The starting design was a 68-residue minibinder of three helices, set against a YdhG-like domain-containing protein.

Target sequence: MSKLKTQKNDASVDQFLAGIKDEQQRADCLSLLELMKELTGEPAVMWGKTKVGFGSFHYRGKTSEGDWFHVGFSPRKQDLVLYLHCELEKQAALLEKLGKHQIGKSCLYIKKLEDAHLPTLKKLITKAYKSPAIAGATIE

Starting design: STEEEFDRAVNELIKEIEALGVKDEKEKERVFREMTKRLEKVSDRLGGISLIPFRFGVDALAEALGLN

Predicted starting complex, target first:
């Protein structure tokens, strides 16, 4: 059975964010921190070295098992990754209003937070946090 | 099963990453993006892997590259 390498840990989120050298990224991550705290009602927790996650669930599938977070973010060299564990391809109407972005499977990439239409981004984060796919993922 | 086949594909990509021995940060990012695309193709061939198991696979690739 596959095991996750990225683990929830007790490293300081505040220290991680303070260590981001790019001022624009640091400001955006601080804004995402407050936004996701507000929208989820969850504390921010470090996962691995670079991910800030909100909420926790246990996934048990046939070949894989572990804990993961409901929504979160991570700064990268060129952009911000928002982990929105929902079927983003089915959110075409919201994505159309969001502003500049790219999507992958279960994640949203934006260069900077100001590129995003904030009300639309809030809806996407809330949808991801409440996603039935994540709820089904905790089925044992 | 589909999840078993996906997990095997992840493990094979991890072996390739380890064999490459990439140390340069730009090259790690390039390899990660390439391997993620290959994993997406595996998911498609298997009829679509659920979001969480797919994310677990991508996480394992990032760990193998030291990107976390």
């Amino acid at each position: 059975m596959s095991k996750l390498k990225t683990q929830k840990n007790d490293a300081s989120v505040d220290q991680f964010l303070a260590g981001i050298k790019d001022e624009q990224q640091r400001a955006d991550c601080l804004s995402l921190l407050e936004l996701m705290k507000e929208l989820t009602g969850e504390p921010a927790v470090m996962w691995g070295k670079t991910k800030v996650g909100f909420g926790s669930f246990h996934y048990r599938g046939k070949t894989s098992e572990g804990d993961w977070f409901h929504v979160g973010f991570s700064p990268r060299k060129q952009d911000l990754v928002l982990y929105l564990h929902c079927e983003l391809e089915k959110q075409a109407a919201l994505l159309e209003k969001l502003g500049k972005h790219q999507i992958g499977k279960s994640c949203l990439y934006i260069k900077k937070l100001e590129d995003a239409h904030l009300p639309t981004l809030k809806k996407l984060i809330t949808k991801a946090y409440k996603s039935p796919a994540i709820a089904g993922a905790t089925i044992e | 099963s589909t999840e078993e086949e996906f997990d095997r594909a992840v493990n094979e990509l991890i072996k390739e990453i380890e064999a490459l021995g990439v140390k340069d940060e730009k090259e790690k990012e390039r390899v990660f993006r390439e391997m993620t695309k290959r994993l997406e193709k595996v998911s498609d061939r298997l009829g679509g892997i659920s979001l969480i198991p797919f994310r677990f696979g991508v996480d394992a690739l990032a760990e193998a590259l030291g990107l976390n």

All structures and outcomes described here were computed, and none was measured in an experiment.

The binder's third helix formed most of the interface. Its I52, P53 and F56 lay against a largely aromatic patch of the target that included F57, Y59, W68 and H85, while its D59 and E63 met the target's N-terminal loop at L4, K5 and T6. The first helix reached target K62 and T63, and the second passed near target R76. Each mutant was compared with its parent, the best design up to that point.

In the F56E+A60W mutant, binding was predicted to be about as strong as in the parent. Binder F56 had rested against target L4, Y59, S64 and W68, whereas the glutamate hydrogen-bonded to T6 and the backbone of K5 and T6. W60 reached target K5 from a position that had lacked a steady partner. The binder shifted, giving up contacts with target K62 and gaining a salt bridge from its D7 to target K5. Gains and losses may have cancelled, and neither mutation was kept.

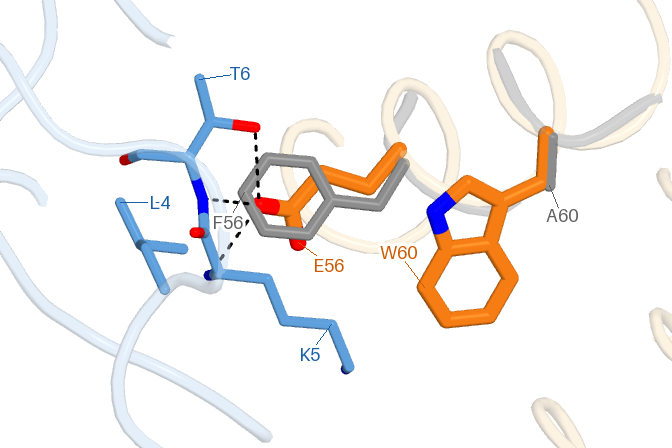
F56E+A60W near target L4, K5 and T6, with the old binder laid onto the new pose, old side chains in gray, new ones in orange and target residues in blue. Throughout, dashed lines are the polar contacts of just the one model drawn; the text counts only contacts that most of the models share.

Engineered into the parent, R33D+D59V greatly tightened predicted binding. Binder R33 had held a positive charge beside target R76, and the aspartate formed a salt bridge there instead. Binder D59 had hydrogen-bonded to target K5 and T6; valine gave up those bonds and settled against the hydrophobic side chains of target L4 and W68. Both changes made chemical sense, though their shares of the gain could not be separated. This mutant became the parent.

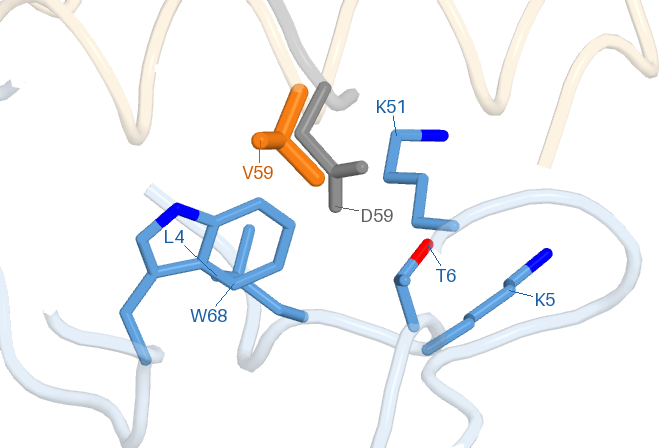
D59V with target L4, K5, T6, K51 and W68.

Mutant E63L was predicted to be strongly affinity-lowering. In the parent, binder E63 now hydrogen-bonded to target T6 and the backbone of K5 and T6, much as D59 once had. A leucine side chain cannot make such bonds, and the mutant could not be placed on the target with any certainty. The glutamate probably anchored this end of the helix, and it was retained.

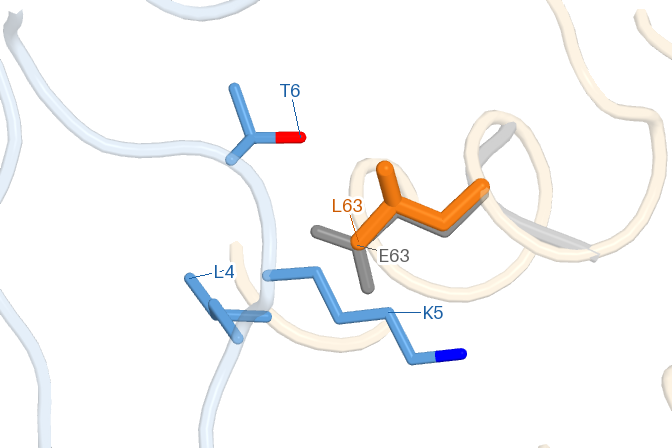
E63L laid onto the parent's pose, beside target L4, K5 and T6.

For F32L, the computed verdict was a much improved binder. Phenylalanine and leucine alike only grazed target R76, so contacts at the site itself did not explain the gain. Elsewhere, binder E25 and K26 came against target K77, which suggested that the smaller side chain let the second helix sit differently. F32L was carried forward.

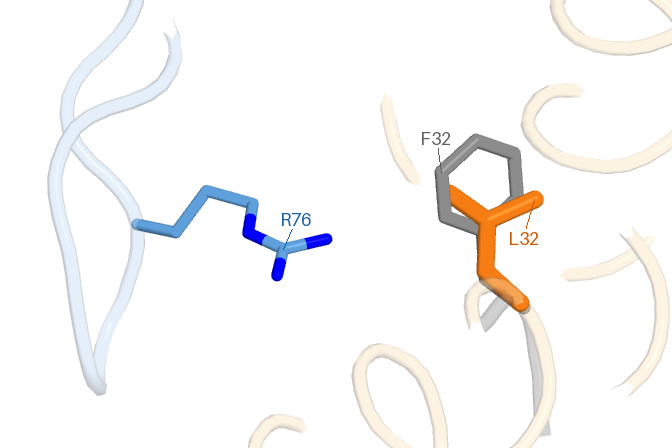
F32L beside target R76.

In the E29Y+I49D mutant, the modelled association was weaker than in the parent. Binder E29 had lain against target R76 and K77 and hydrogen-bonded to the backbone of K77 and Q78, but tyrosine found no lasting partner. At binder position 49, a backbone hydrogen bond to target K105 disappeared, and the new carboxylate sat near target E87, a like charge. Either change could have outweighed a new salt bridge between binder D44 and target K105. The pair was dropped.

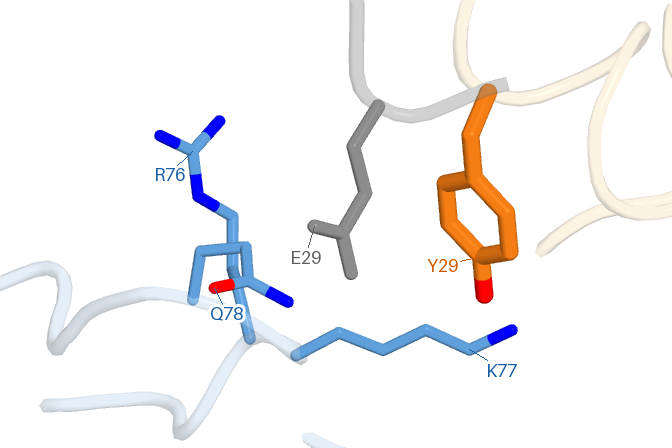
E29Y with target R76, K77 and Q78.

Introduced into the parent, E63A sharply loosened predicted binding and was not kept. Alanine removed the carboxylate that had bonded to target K5 and T6, and again no reliable placement emerged. Since a small side chain fared as poorly as leucine, lost hydrogen bonds were a likelier cause than crowding.

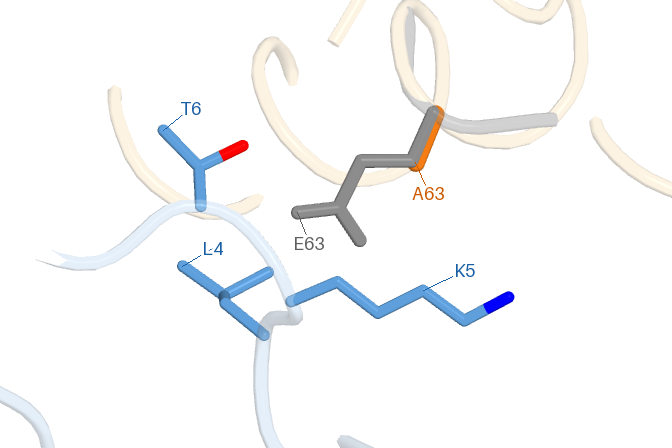
E63A superimposed on the parent's pose, with target L4, K5 and T6.

Mutant K26E+A60R was predicted to be affinity-enhancing. Binder K26 had lain against target K77 and Q78; glutamate kept both contacts, added a hydrogen bond to Q78 and brought a charge better suited to the neighbouring lysine. Binder A60 had scarcely reached target L4, while the longer arginine hydrogen-bonded to target S2. Either mutation or both may have helped, and both passed into the new parent.

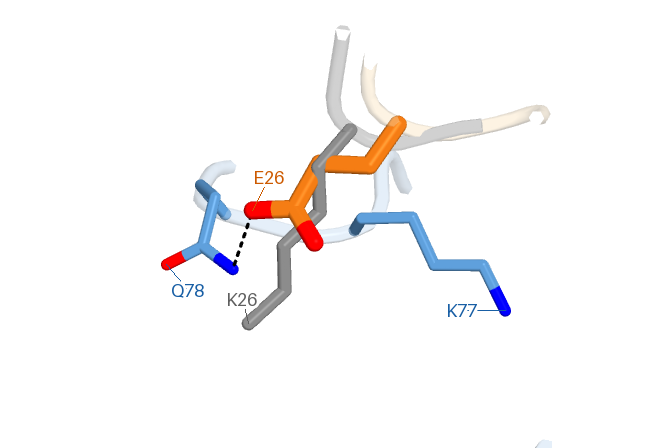
K26E with target K77 and Q78.

For E25Q+I52Y, the prediction was an impaired binder. Glutamine lost the salt bridge from binder E25 to target K77. Tyrosine at binder position 52 stayed against target F57, Y59 and I134 but no longer met H85. A large ring with a polar tip may have fitted this patch less well than isoleucine, although the pairing left the cause open. The parent was unchanged.

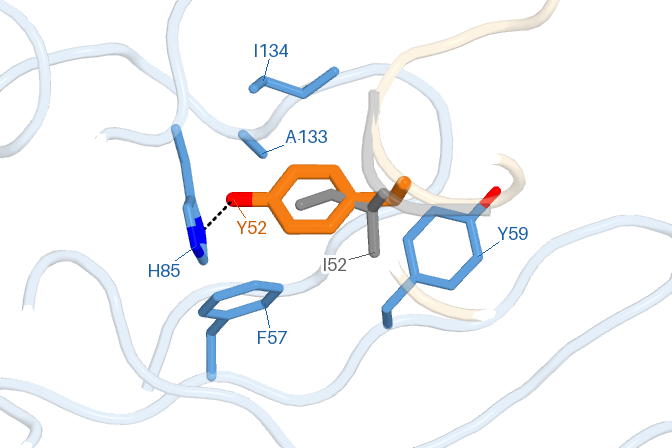
I52Y among target F57, Y59, H85, A133 and I134.

In the E25Y+I49M mutant, the expected binding strength roughly matched the parent's. Tyrosine replaced the salt bridge to target K77 with only a glancing contact. Methionine preserved the hydrogen bond from binder position 49 to target K105, a bond made by the binder's backbone and so available to more than one side chain. Neither mutation was adopted.

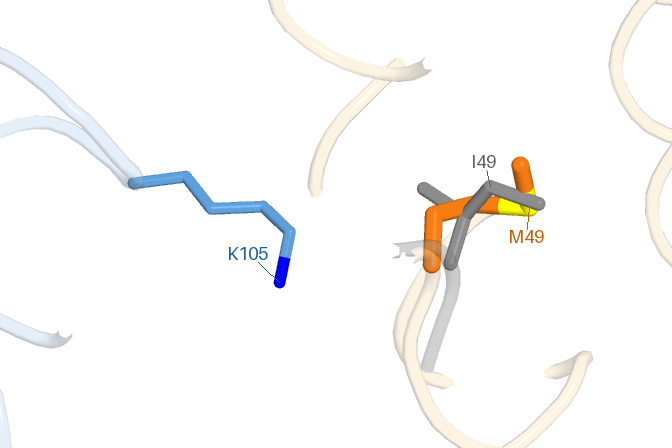
I49M beside target K105.

Placed alone in the parent, E25H preserved predicted binding. Histidine still leaned on target K77 but formed no salt bridge. That ion pair therefore seemed to contribute little, as is common where water competes for the charges. The parent kept its glutamate.

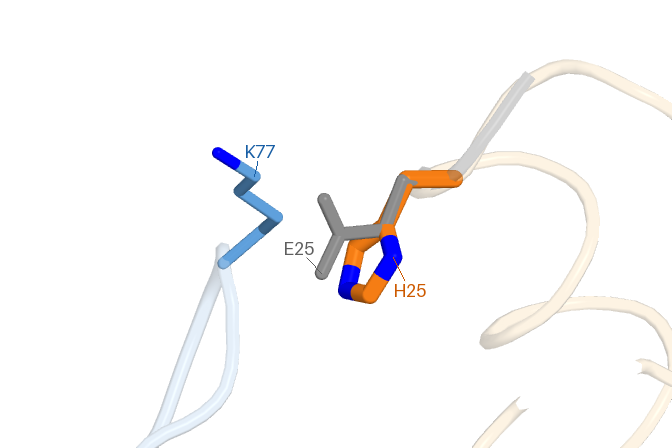
E25H beside target K77.

Mutant E26N+E63W was computed to be severely affinity-lowering. Asparagine at binder position 26 hydrogen-bonded to target K77 in place of Q78, and binder E29 lost its bond to the K77 backbone. Tryptophan at binder position 63 touched target K5 and bonded to Q7, but the glutamate's hydrogen bonds to K5 and T6 were gone. The single mutations at position 63 suggested that this loss could suffice, though E26N may have added to it. Both were discarded.

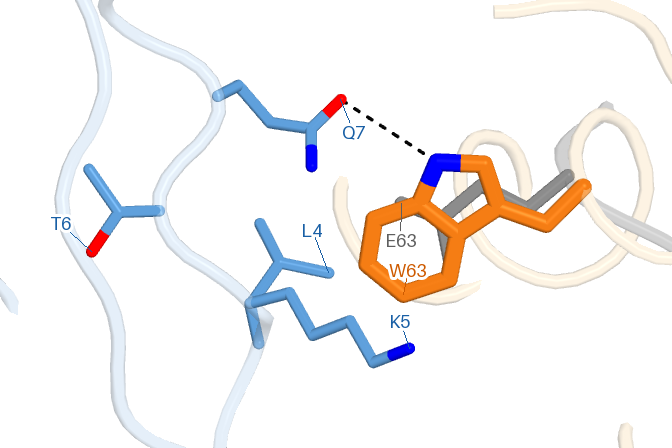
E63W with target L4, K5, T6 and Q7.

For E4Y+E25D, the modelled verdict was an equivalent binder, and the parent stood. Tyrosine at binder position 4 rested on target T63 just as glutamate had, so that contact apparently needed no charge. The shorter aspartate at binder position 25 hardly reached target K77.

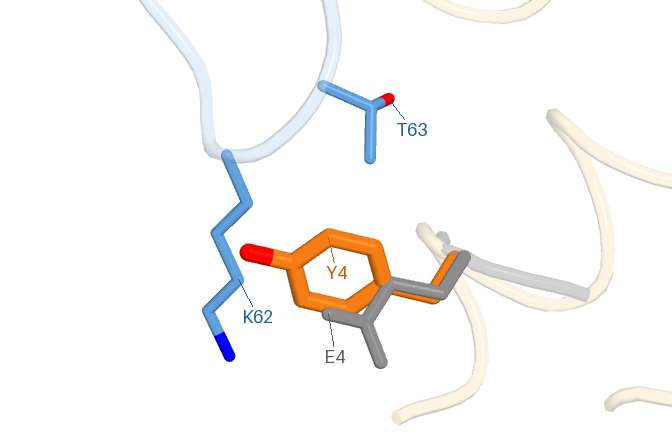
E4Y with target K62 and T63.

In the E3Y+E29L mutant, binding was predicted to be far weaker than in the parent. Binder E3 had hydrogen-bonded to the backbone of target K62, whereas tyrosine merely brushed T63. Leucine at binder position 29 lost the hold on target R76 and K77, and binder E25 and E26 also shed contacts with that loop. Removing backbone-binding carboxylates from two helices at once plausibly explained the large drop, but neither mutation was isolated. The pair was rejected.

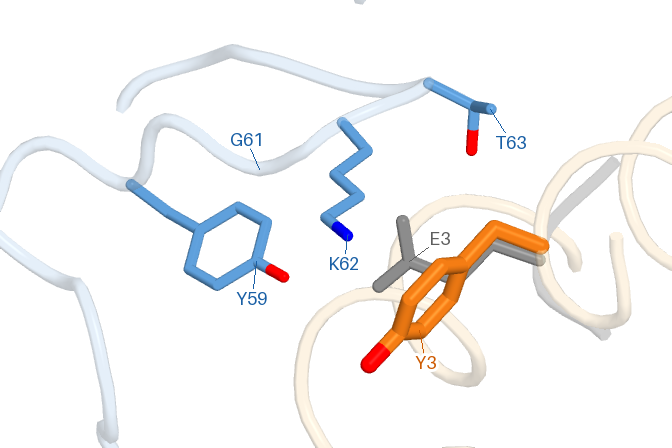
E3Y with target Y59, G61, K62 and T63.

Built into the parent, S50Q+R60W left predicted binding about the same and was not carried forward. Binder position 50 made only faint contacts with either side chain. Tryptophan at binder position 60 gave up the hydrogen bond to target S2 but lay against both S2 and L4, so nonpolar contact may have made up the difference.

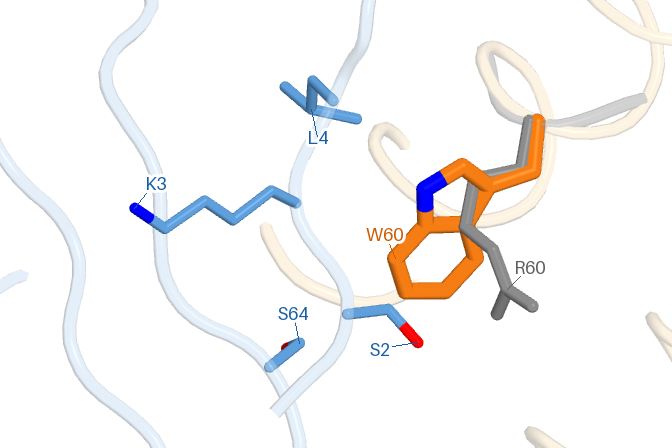
R60W with target S2, K3, L4 and S64.

Mutant E25A was predicted to be affinity-preserving. Alanine removed the salt bridge and nearly all contact with target K77, reinforcing the inference that binder position 25 bore little of the load. The parent remained in place.

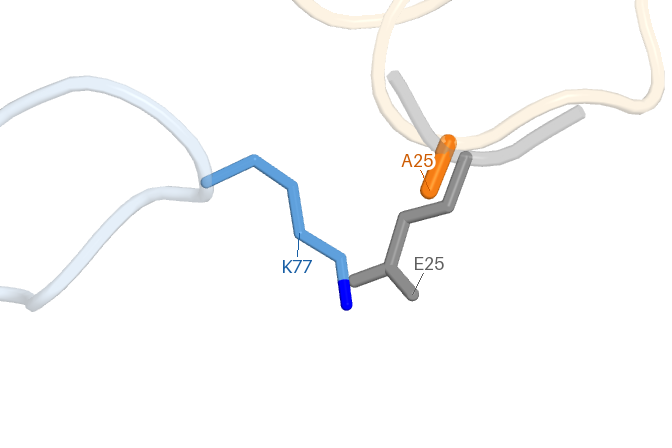
E25A beside target K77.

For E4D+E25D, the computation returned a binder on a par with the parent, which was retained. Each mutation kept the negative charge but shortened the side chain by one methylene, leaving only marginal contact with target T63 and K77, respectively. Neither site appeared to need the reach of glutamate.

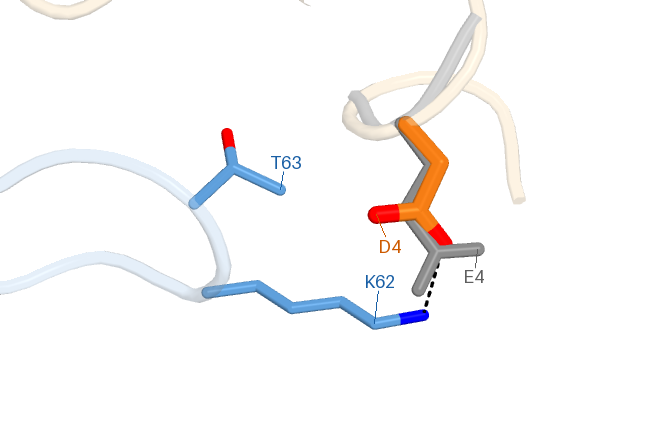
E4D with target K62 and T63.

In the E29Q+R60L mutant, the predicted hold on the target was weaker than the parent's. Glutamine, though close to glutamate in size, lost the hydrogen bond to the backbone of target K77 and only skimmed R76. Leucine exchanged the hydrogen bond to target S2 for contact with M1, S2 and L4. Because binder position 60 had tolerated tryptophan, the missing charge at position 29 was the likelier cause, though an unproven one. Neither mutation was kept.

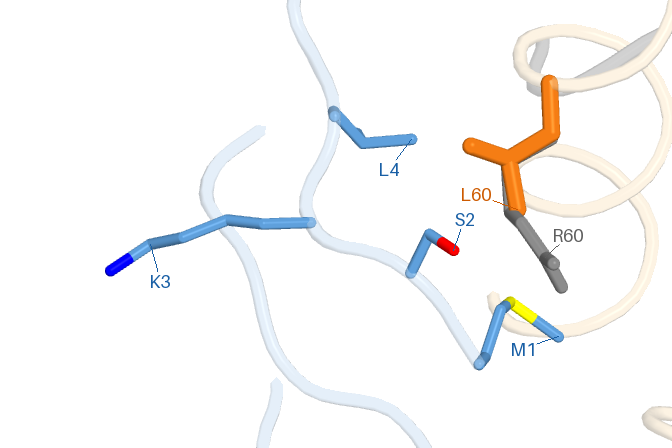
R60L with target M1, S2, K3 and L4.

Engineered into the parent, R55V maintained predicted binding. Binder R55 had stretched across target W68, Y83 and H85 and hydrogen-bonded to S106, and valine retained only the H85 contact. Several nearby contacts lapsed too, but binder E3 gained hydrogen bonds to target T63 and binder E40 came against target K105, which may have compensated. The arginine stayed.

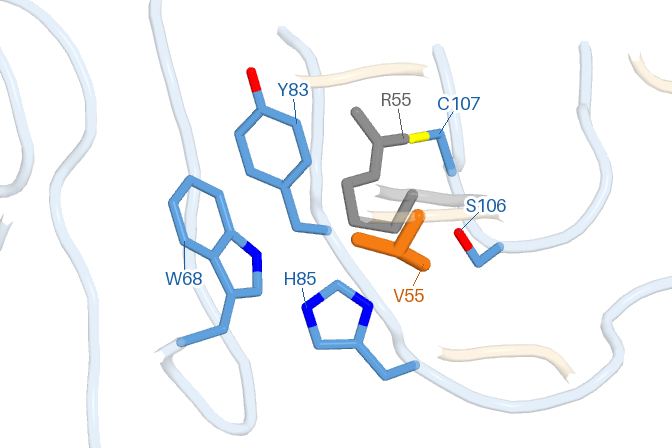
R55V with target W68, Y83, H85, S106 and C107.

The best design overall carried K26E+F32L+R33D+D59V+A60R. It was predicted to bind far better than the starting design, and its interface was modelled with confidence.

Final design: STEEEFDRAVNELIKEIEALGVKDEEEKERVLDEMTKRLEKVSDRLGGISLIPFRFGVVRLAEALGLN

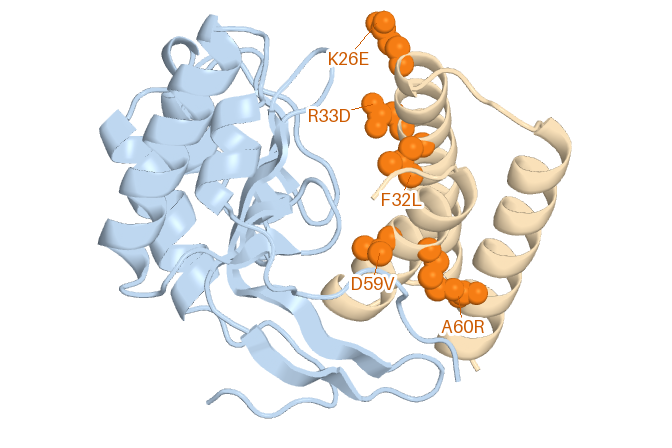
The whole final complex, with the target in pale blue, the binder in pale orange and side chains that differ from the start as orange spheres.

At the target's N-terminal loop, the predictions favored glutamate at binder position 63, hydrogen-bonded to K5 and T6; every mutant that replaced it fared far worse. Along the target's R76 to Q78 loop they favored an acidic face on the second helix, made of E26, E29 and D33, although each was tested only alongside another mutation. On that same helix, leucine was clearly preferred to phenylalanine at position 32. Against the target's hydrophobic surface, the favored design placed V59 by target L4 and W68 and I52 by target F57 and Y59, while its E3 held the backbone of target K62, again on the evidence of paired mutations.

The predictions left more freedom at binder positions 4, 25 and 50, and accepted methionine at 49, valine at 55 and either arginine or tryptophan at 60. Binder F56 lay on the aromatic patch, and the mutant that replaced it broke even in a shifted pose. The features best avoided appeared to be like charges facing target R76, K77 or E87, tyrosine at binder position 52 and, above all, the loss of a carboxylate that grips the backbone of a target loop when no other takes its place.